Interviewer: The target is a VOC domain-containing protein from the Terrabacteria group, possibly one domain of a longer chain, and the design is a 69-residue minibinder.

Target: MKLNHLNLCVDDLSEARHFFETFFDFQFLEQKGKALLVMSDESGFILVLSDPKAFKGNKEVMYPEAFHIGFLVDTSNEVDQTYNRLVAGGIEIDKEPYTMRGSSYGFYFTVFNGLLIEVSCLDYREGKKVSKLNSNHQE

Starting design: SSELEEFARQVGISADRLLENGVVESKQEFFDFVVRYVRSRAEQGKPPDFDDLMREFFLYTLENMAAFQ

Folding the sequences together gives this model.
């Protein structure tokens, strides 16, 4: 079993399509009117972009505070490169990449009026073998 | 009942919207779905619900896109 697709509600299909094509290498597959747009990444994961206004006339897409999607990259250098590419492309990002959750390295940003996106890698880029018998307390 | 009248009103508004936004080729396409939906709900002893209808129609629309082969 694997996660095959996500239906992501967005206020502006054109804006969202451009963003995912430009920064995350999604490819356009199909669009139904002004309501639905289907994309895929290289792995075959399916991203559906939908505009709720086309079905029910809802005016605004809202995301719960902690809702986010995450993109995993292989190395901390790739995290830095992705960060730099997003900033160069005009994306506002409040915090530079940092160590998170112990050995993860990455950053968060918002687009589309509140969609939180994470870009991270699992291995610490420094390669420091800070292997300690430690008494840290993330309890 | 006023709940059924509100449902029917919202269906009418949605048919206009769906046609305008290119989701359907005709309003009748949507109305045919609504009839099937209402019939299915009645068979389960449940009243029609507009938000549920629109979710079901969204899923139906998505399932019929070629990209979901």
């Amino acid at each position: 079993m694997k996660l095959n697709h996500l239906n992501l509600c967005v206020d502006d299909l054109s804006e969202a399509r451009h963003f995912f094509e430009t920064f995350f290498d999604f490819q356009f597959l199909e669009q139904k009117g002004k309501a639905l747009l289907v994309m895929s990444d290289e792995s075959g994961f399916i991203l559906v972009l939908s505009d709720p206004k086309a079905f029910k006339g809802n005016k605004e897409v809202m995301y719960p505070e902690a809702f986010h999607i995450g993109f995993l990259v292989d190395t901390s250098n790739e995290v830095d490169q992705t960060y730099n590419r997003l900033v160069a492309g005009g994306i506002e990002i409040d915090k530079e990449p940092y160590t998170m959750r112990g050995s993860s390295y990455g950053f968060y940003f918002t687009v589309f009026n509140g969609l939180l996106i994470e870009v991270s890698c699992l291995d610490y880029r420094e390669g420091k073998k800070v292997s300690k018998l430690n008494s840290n307390h993330q309890e | 009942s006023s709940e059924l009248e509100e449902f029917a009103r919202q269906v009418g508004i949605s048919a206009d919207r769906l046609l305008e936004n290119g989701v359907v080729e005709s309003k009748q396409e949507f109305f045919d779905f609504v009839v099937r939906y209402v019939r299915s709900r009645a068979e389960q002893g449940k009243p029609p619900d507009f938000d549920d209808l629109m979710r079901e129609f969204f899923l139906y629309t998505l399932e019929n896109m070629a990209a979901f082969q």

How does the binder sit?

Designer: Its first and third helices and the loop residue V23 gather around target F55, which lies in a short helix. Its tail, M65 to F68, runs across the target's strands, making backbone hydrogen bonds to target E30. Every structure and outcome here is computed, with no measured affinity behind it.

Interviewer: The first candidate has S to A at position 14 and F to A at position 57. Binder S14 grazes target F55, and binder F57 rests against it. Does this help or harm binding?

Designer: It helps, by prediction, and this becomes the current lead. A14 makes no steady contact and A57 only brushes target F55. The contacts don't explain the gain, though alanine generally suits helices.

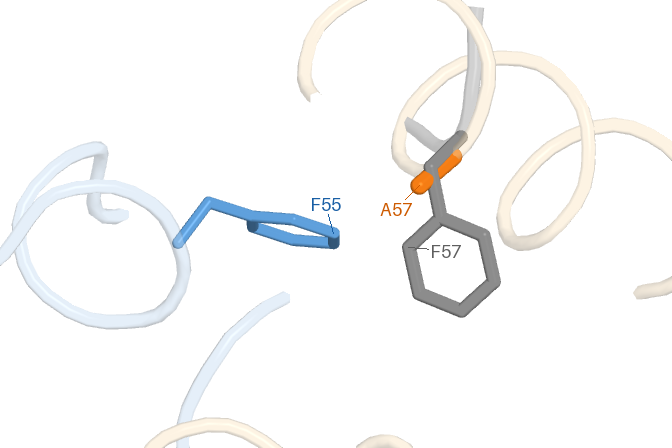
F to A at position 57 beside target F55, with the old side chain gray, the new one orange and target residues blue. Here and below, any dashes link polar atoms that lie close in one sampled model; the text follows the consensus of the predictions, so the two can differ.

Interviewer: Next are N to G at 21, T to V at 61 and A to L at 67. N21 hydrogen-bonds to the backbone of target K34 and A54, T61 touches target L36, and A67 meets target L29, E30 and V38. Would you expect a destabilised complex?

Designer: Yes, the predicted destabilisation is large. V61 and L67 add contacts, but G21 loses target A54, and the salt bridge from binder D51 to target K56 goes. Glycine may loosen the first helix, though its share is unclear.

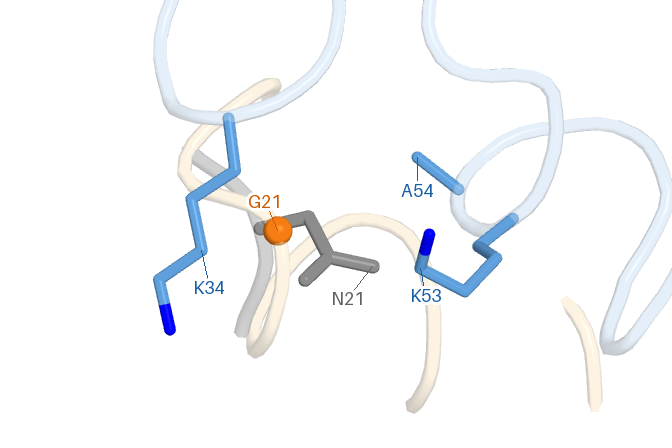
N to G at position 21, with target K34, K53 and A54.

Interviewer: Take F to V at 58 and F to N at 68. F58 lies against target N7, L36, S50 and F55, and F68 against target H5, I46 and V48. What is the expected affinity change?

Designer: A predicted decrease. V58 keeps only target F55, and N68 finds no steady partner. A small polar amide is probably a poor replacement for a ring covering greasy strand residues, but either loss could matter.

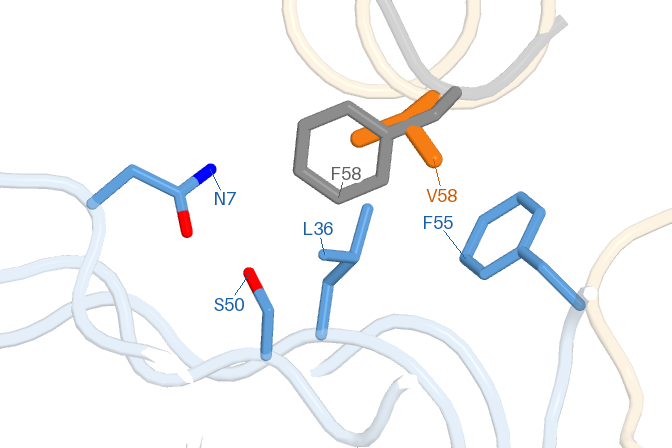
F to V at position 58, with target N7, L36, S50 and F55.

Interviewer: How is the favourability of binding affected by R to V at 17 with M to V at 54? R17 runs along target A54 to G57, and binder M54 touches target F55 and K56.

Designer: It goes down in the prediction. Both valines only skim the target's helix. They probably lack the reach of arginine and methionine, and valine is also a poorer helix former.

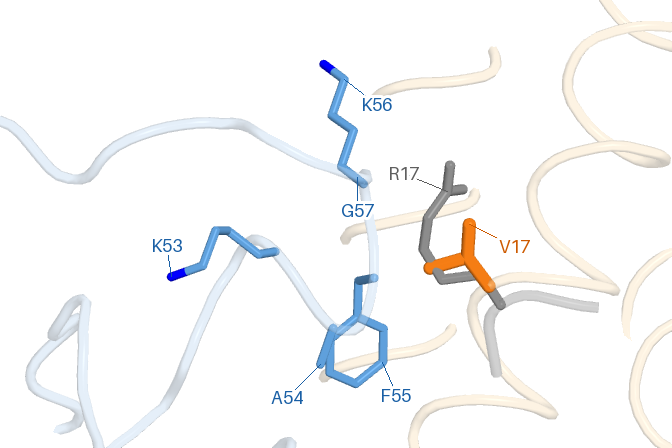
R to V at position 17, with target K53 through G57.

Interviewer: What do V to W at 23 and A to W at 57 do to the strength of the complex? V23 sits against target F55, which A57 just brushes.

Designer: They are predicted to weaken it. W23 spreads over target K32, A35, L36, A54 and F55, while W57 has no steady contact. Binder R17 and L18 both lose target F55, so the added bulk may displace useful neighbours.

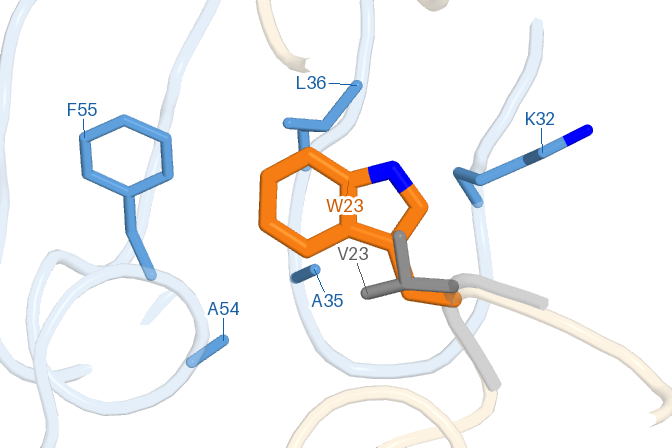
V to W at position 23, with target K32, A35, L36, A54 and F55.

Interviewer: Tell me plainly whether V to I at 23 with F to A at 58 helps or harms. V23 touches target F55, and F58 spans target N7, L36, S50 and F55.

Designer: Neither, really, as modelled, so the current lead stays. I23 adds target A35 and A54, while A58 keeps only target F55. The effects may cancel, or the ring at 58 may be dispensable, which would point to position 68 in the earlier double substitution.

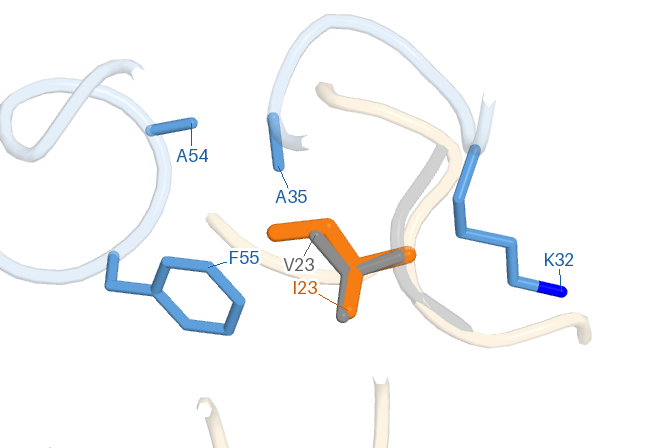
V to I at position 23, with target K32, A35, A54 and F55.

Interviewer: At the same two positions, with the same starting contacts, would V to E at 23 and F to Q at 58 destabilise the complex?

Designer: Yes, it is likely destabilised. E23 hydrogen-bonds to the backbone of target K34 and A35, and Q58 touches target L36 and F55, but binder R17 stops lying against the target's helix. The new bonds may not repay stripping water from polar groups beside a phenyl ring.

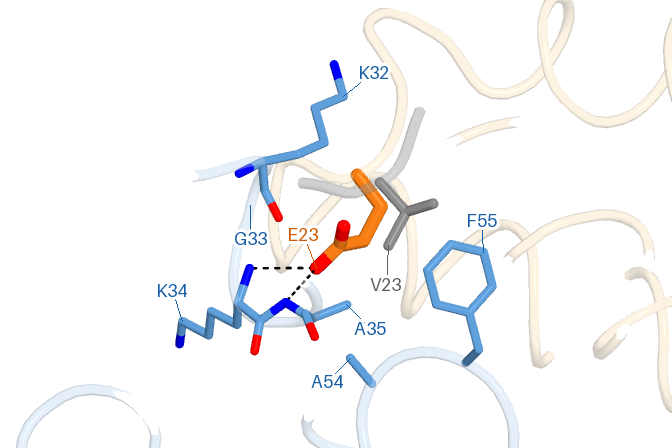
V to E at position 23, with target K32 through A35, A54 and F55.

Interviewer: What affinity change is expected from V to D at 23 and F to L at 68? The old residues touch target F55 and target H5, I46 and V48, respectively.

Designer: A large predicted decrease. No reliable binding arrangement emerges, so there are no contacts to read. A charge beside target F55 is one suspect, and the missing ring at 68 another.

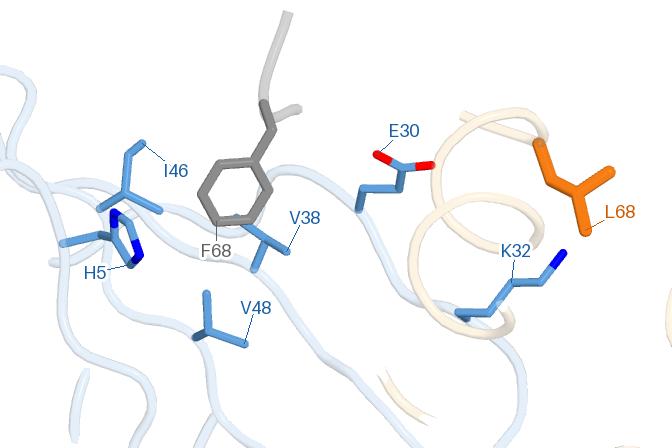
F to L at position 68, laid onto the earlier design's pose, with target H5, E30, K32, V38, I46 and V48.

Interviewer: Now D to E at 51 and A to F at 67. Binder D51 pairs with target K56, while A67 touches target L29 and V38 and hydrogen-bonds to E30. How does binding favourability respond?

Designer: It is essentially unaffected in the model, and neither substitution is kept. E51 preserves the salt bridge. F67 reaches target V38 and I46 but gives up L29 and the E30 bond, which looks like an even trade.

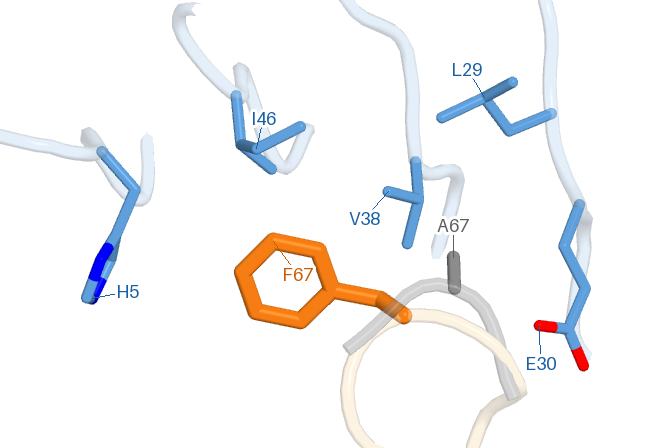
A to F at position 67, with target H5, L29, E30, V38 and I46.

Interviewer: Consider R to Y at 17, V to Y at 23 and M to K at 65. R17 and V23 flank target F55, and M65 lies across target E30, Q31, K32, L36 and V38. What happens to the strength of the complex?

Designer: It is predicted to weaken greatly, and the binder cannot be placed with confidence. Two tyrosines might crowd target F55, and lysine would bring charge to a partly hydrophobic site. These causes can't be separated.

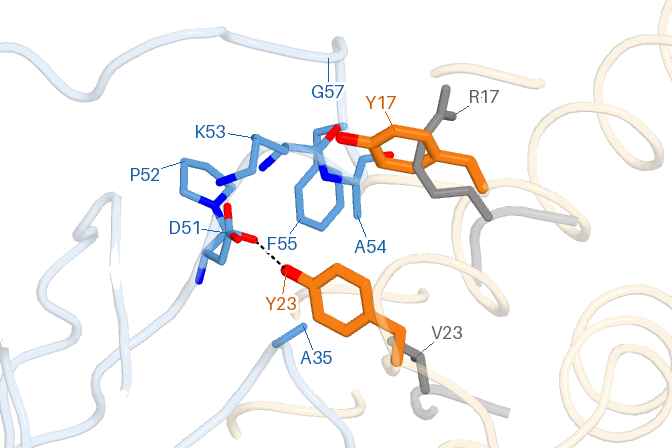
R to Y at position 17 and V to Y at position 23, with target A35, D51 through F55, and G57.

Interviewer: Do M to A at 54, A to S at 57 and A to I at 67 help or harm? Binder M54 touches target F55 and K56, A57 grazes target F55, and A67 meets target L29, E30 and V38.

Designer: They harm predicted binding. S57 touches target F55, but binder A54 and R17 lose it. I67 loses target V38, and binder F68 slips off target H5 and V48. Thinner cover on both patches may be responsible.

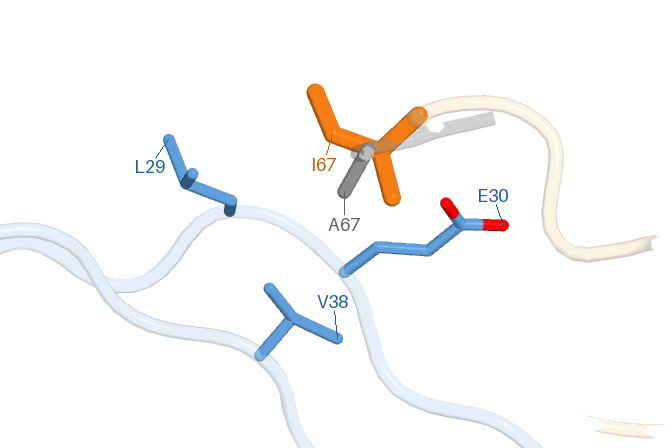
A to I at position 67, with target L29, E30 and V38.

Interviewer: Would V to I at 23, L to F at 62 and F to R at 68 destabilise the complex? V23 touches target F55, L62 target V48, and F68 target H5, I46 and V48.

Designer: Yes, that is the prediction. I23 and F62 gain contacts, but R68 only grazes target N4 and H5. Since I23 appeared in a neutral candidate, I suspect the arginine, which leaves the hydrophobic patch, although F62 could contribute.

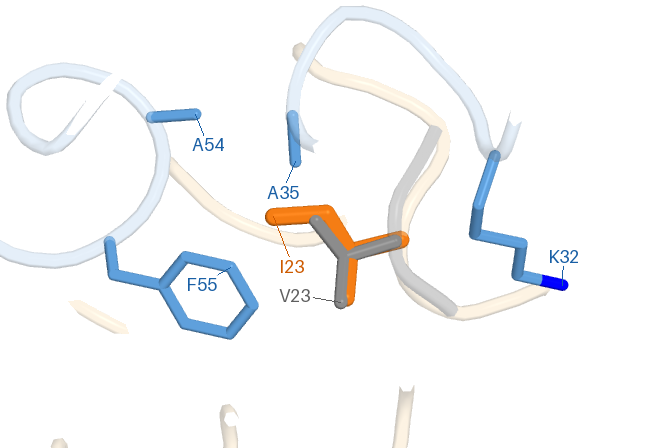
V to I at position 23, with target K32, A35, A54 and F55.

Interviewer: Next come R to T at 55, F to M at 58 and A to V at 67. Binder R55 has no steady contact, F58 touches target N7, L36, S50 and F55, and A67 meets target L29, E30 and V38. What is the expected affinity change?

Designer: A predicted increase, making this the current lead. T55 hydrogen-bonds to target K56, M58 covers target L36 and F55, and V67 fits against target L29, E30 and V38. Binder T61 and L62 gain contacts, though F68 loses target H5 and V48. Flexible methionine may let the helix settle, and removing arginine may ease repulsion near target K56, but no substitution is isolated.

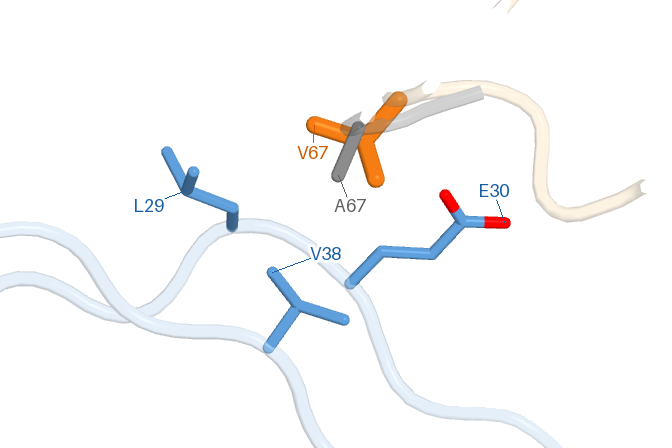
A to V at position 67, with target L29, E30 and V38.

Interviewer: How is binding favourability affected by R to I at 17, L to K at 18 and M to T at 65? R17 lines target A54 to G57, L18 touches target F55, and M65 spans target E30 to K32, L36 and V38.

Designer: The computed favourability falls sharply, and no trustworthy arrangement remains. Shortening two long side chains and putting a charge beside target F55 probably undermines both patches at once.

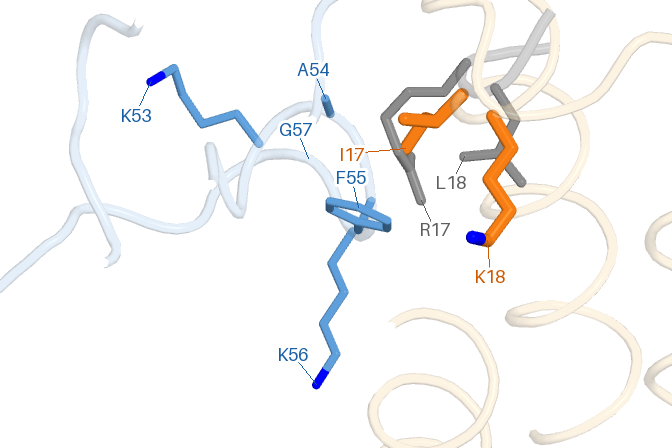
R to I at position 17 and L to K at position 18, with target K53 through G57.

Interviewer: What do N to Q at 21 and G to R at 22 do to the complex's strength? N21 hydrogen-bonds to target K34 and A54, and G22 skims target K32 and G33.

Designer: Nothing notable is predicted, so the current lead stands. Q21 keeps the backbone bond to target K34 and still touches A54, while R22 only brushes target G33. A backbone bond needs no particular side chain, which may explain the tolerance.

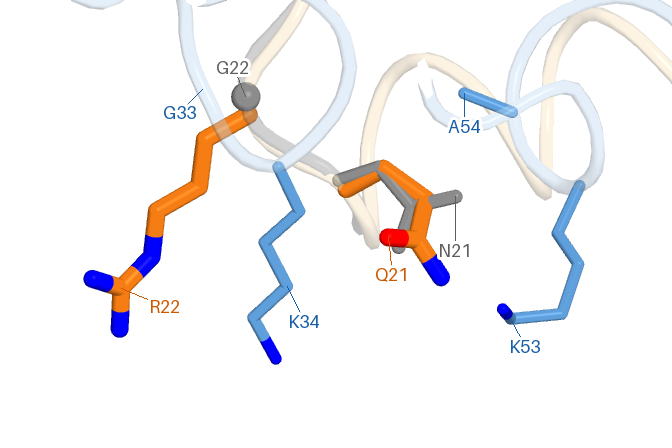
N to Q at position 21 and G to R at position 22, with target G33, K34, K53 and A54.

Interviewer: Do M to G at 65 and V to T at 67 help or harm? M65 covers target E30 to K32, L36 and V38, and V67 target L29, E30 and V38.

Designer: They harm predicted binding severely. G65 hardly reaches the target, and binder A66 loses its bond to target E30. T67 adds a hydrogen bond to E30 but loses its hydrophobic contacts. The tail probably needs nonpolar side chains to hold its backbone in place.

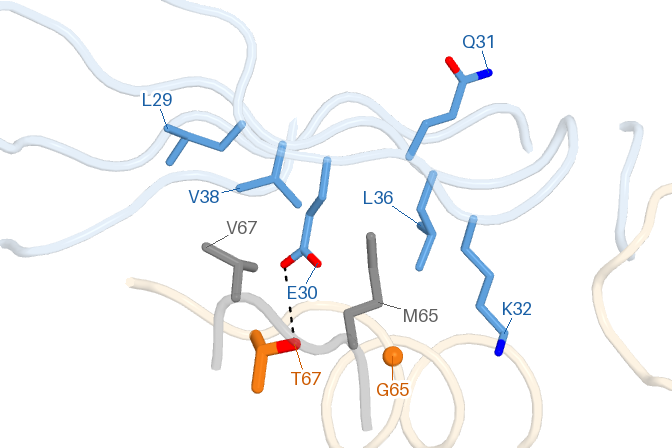
M to G at position 65 and V to T at position 67, with target L29 through K32, L36 and V38.

Interviewer: Which design comes out best overall?

Designer: The one carrying S to A at 14, F to A at 57, R to T at 55, F to M at 58 and A to V at 67. Its predicted binding is far better than the start's, with a confidently modelled interface.

Final design: SSELEEFARQVGIAADRLLENGVVESKQEFFDFVVRYVRSRAEQGKPPDFDDLMTEAMLYTLENMAVFQ

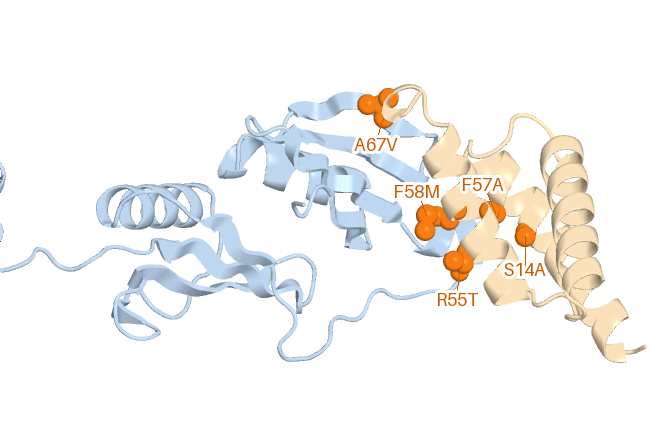
The whole final complex, with the target pale blue, the binder pale orange and side chains that differ from the start as orange spheres.

Interviewer: What does this target want from a binder?

Designer: The predictions favour covering two patches, although substitutions always came in groups, so individual preferences are inferences. Around target F55, they favour long side chains such as binder R17 and M54, nonpolar L18, and a compact hydrophobic residue at 23. Position 57 can be small, and 58 needs no ring. At the rim, they favour an amide at 21, and an acid at 51 with threonine at 55 to meet target K56.

On the target's strands, they favour binder M65 over target L36 and V38, a small nonpolar residue such as valine at 67, and F68 against target I46, with the tail's backbone bonded to target E30. They disfavour acids or large rings at 23, and every candidate replacing R17, M54, M65 or F68 is predicted to bind less well. Extra contacts or hydrogen bonds seem to offer little when they cost this hydrophobic cover.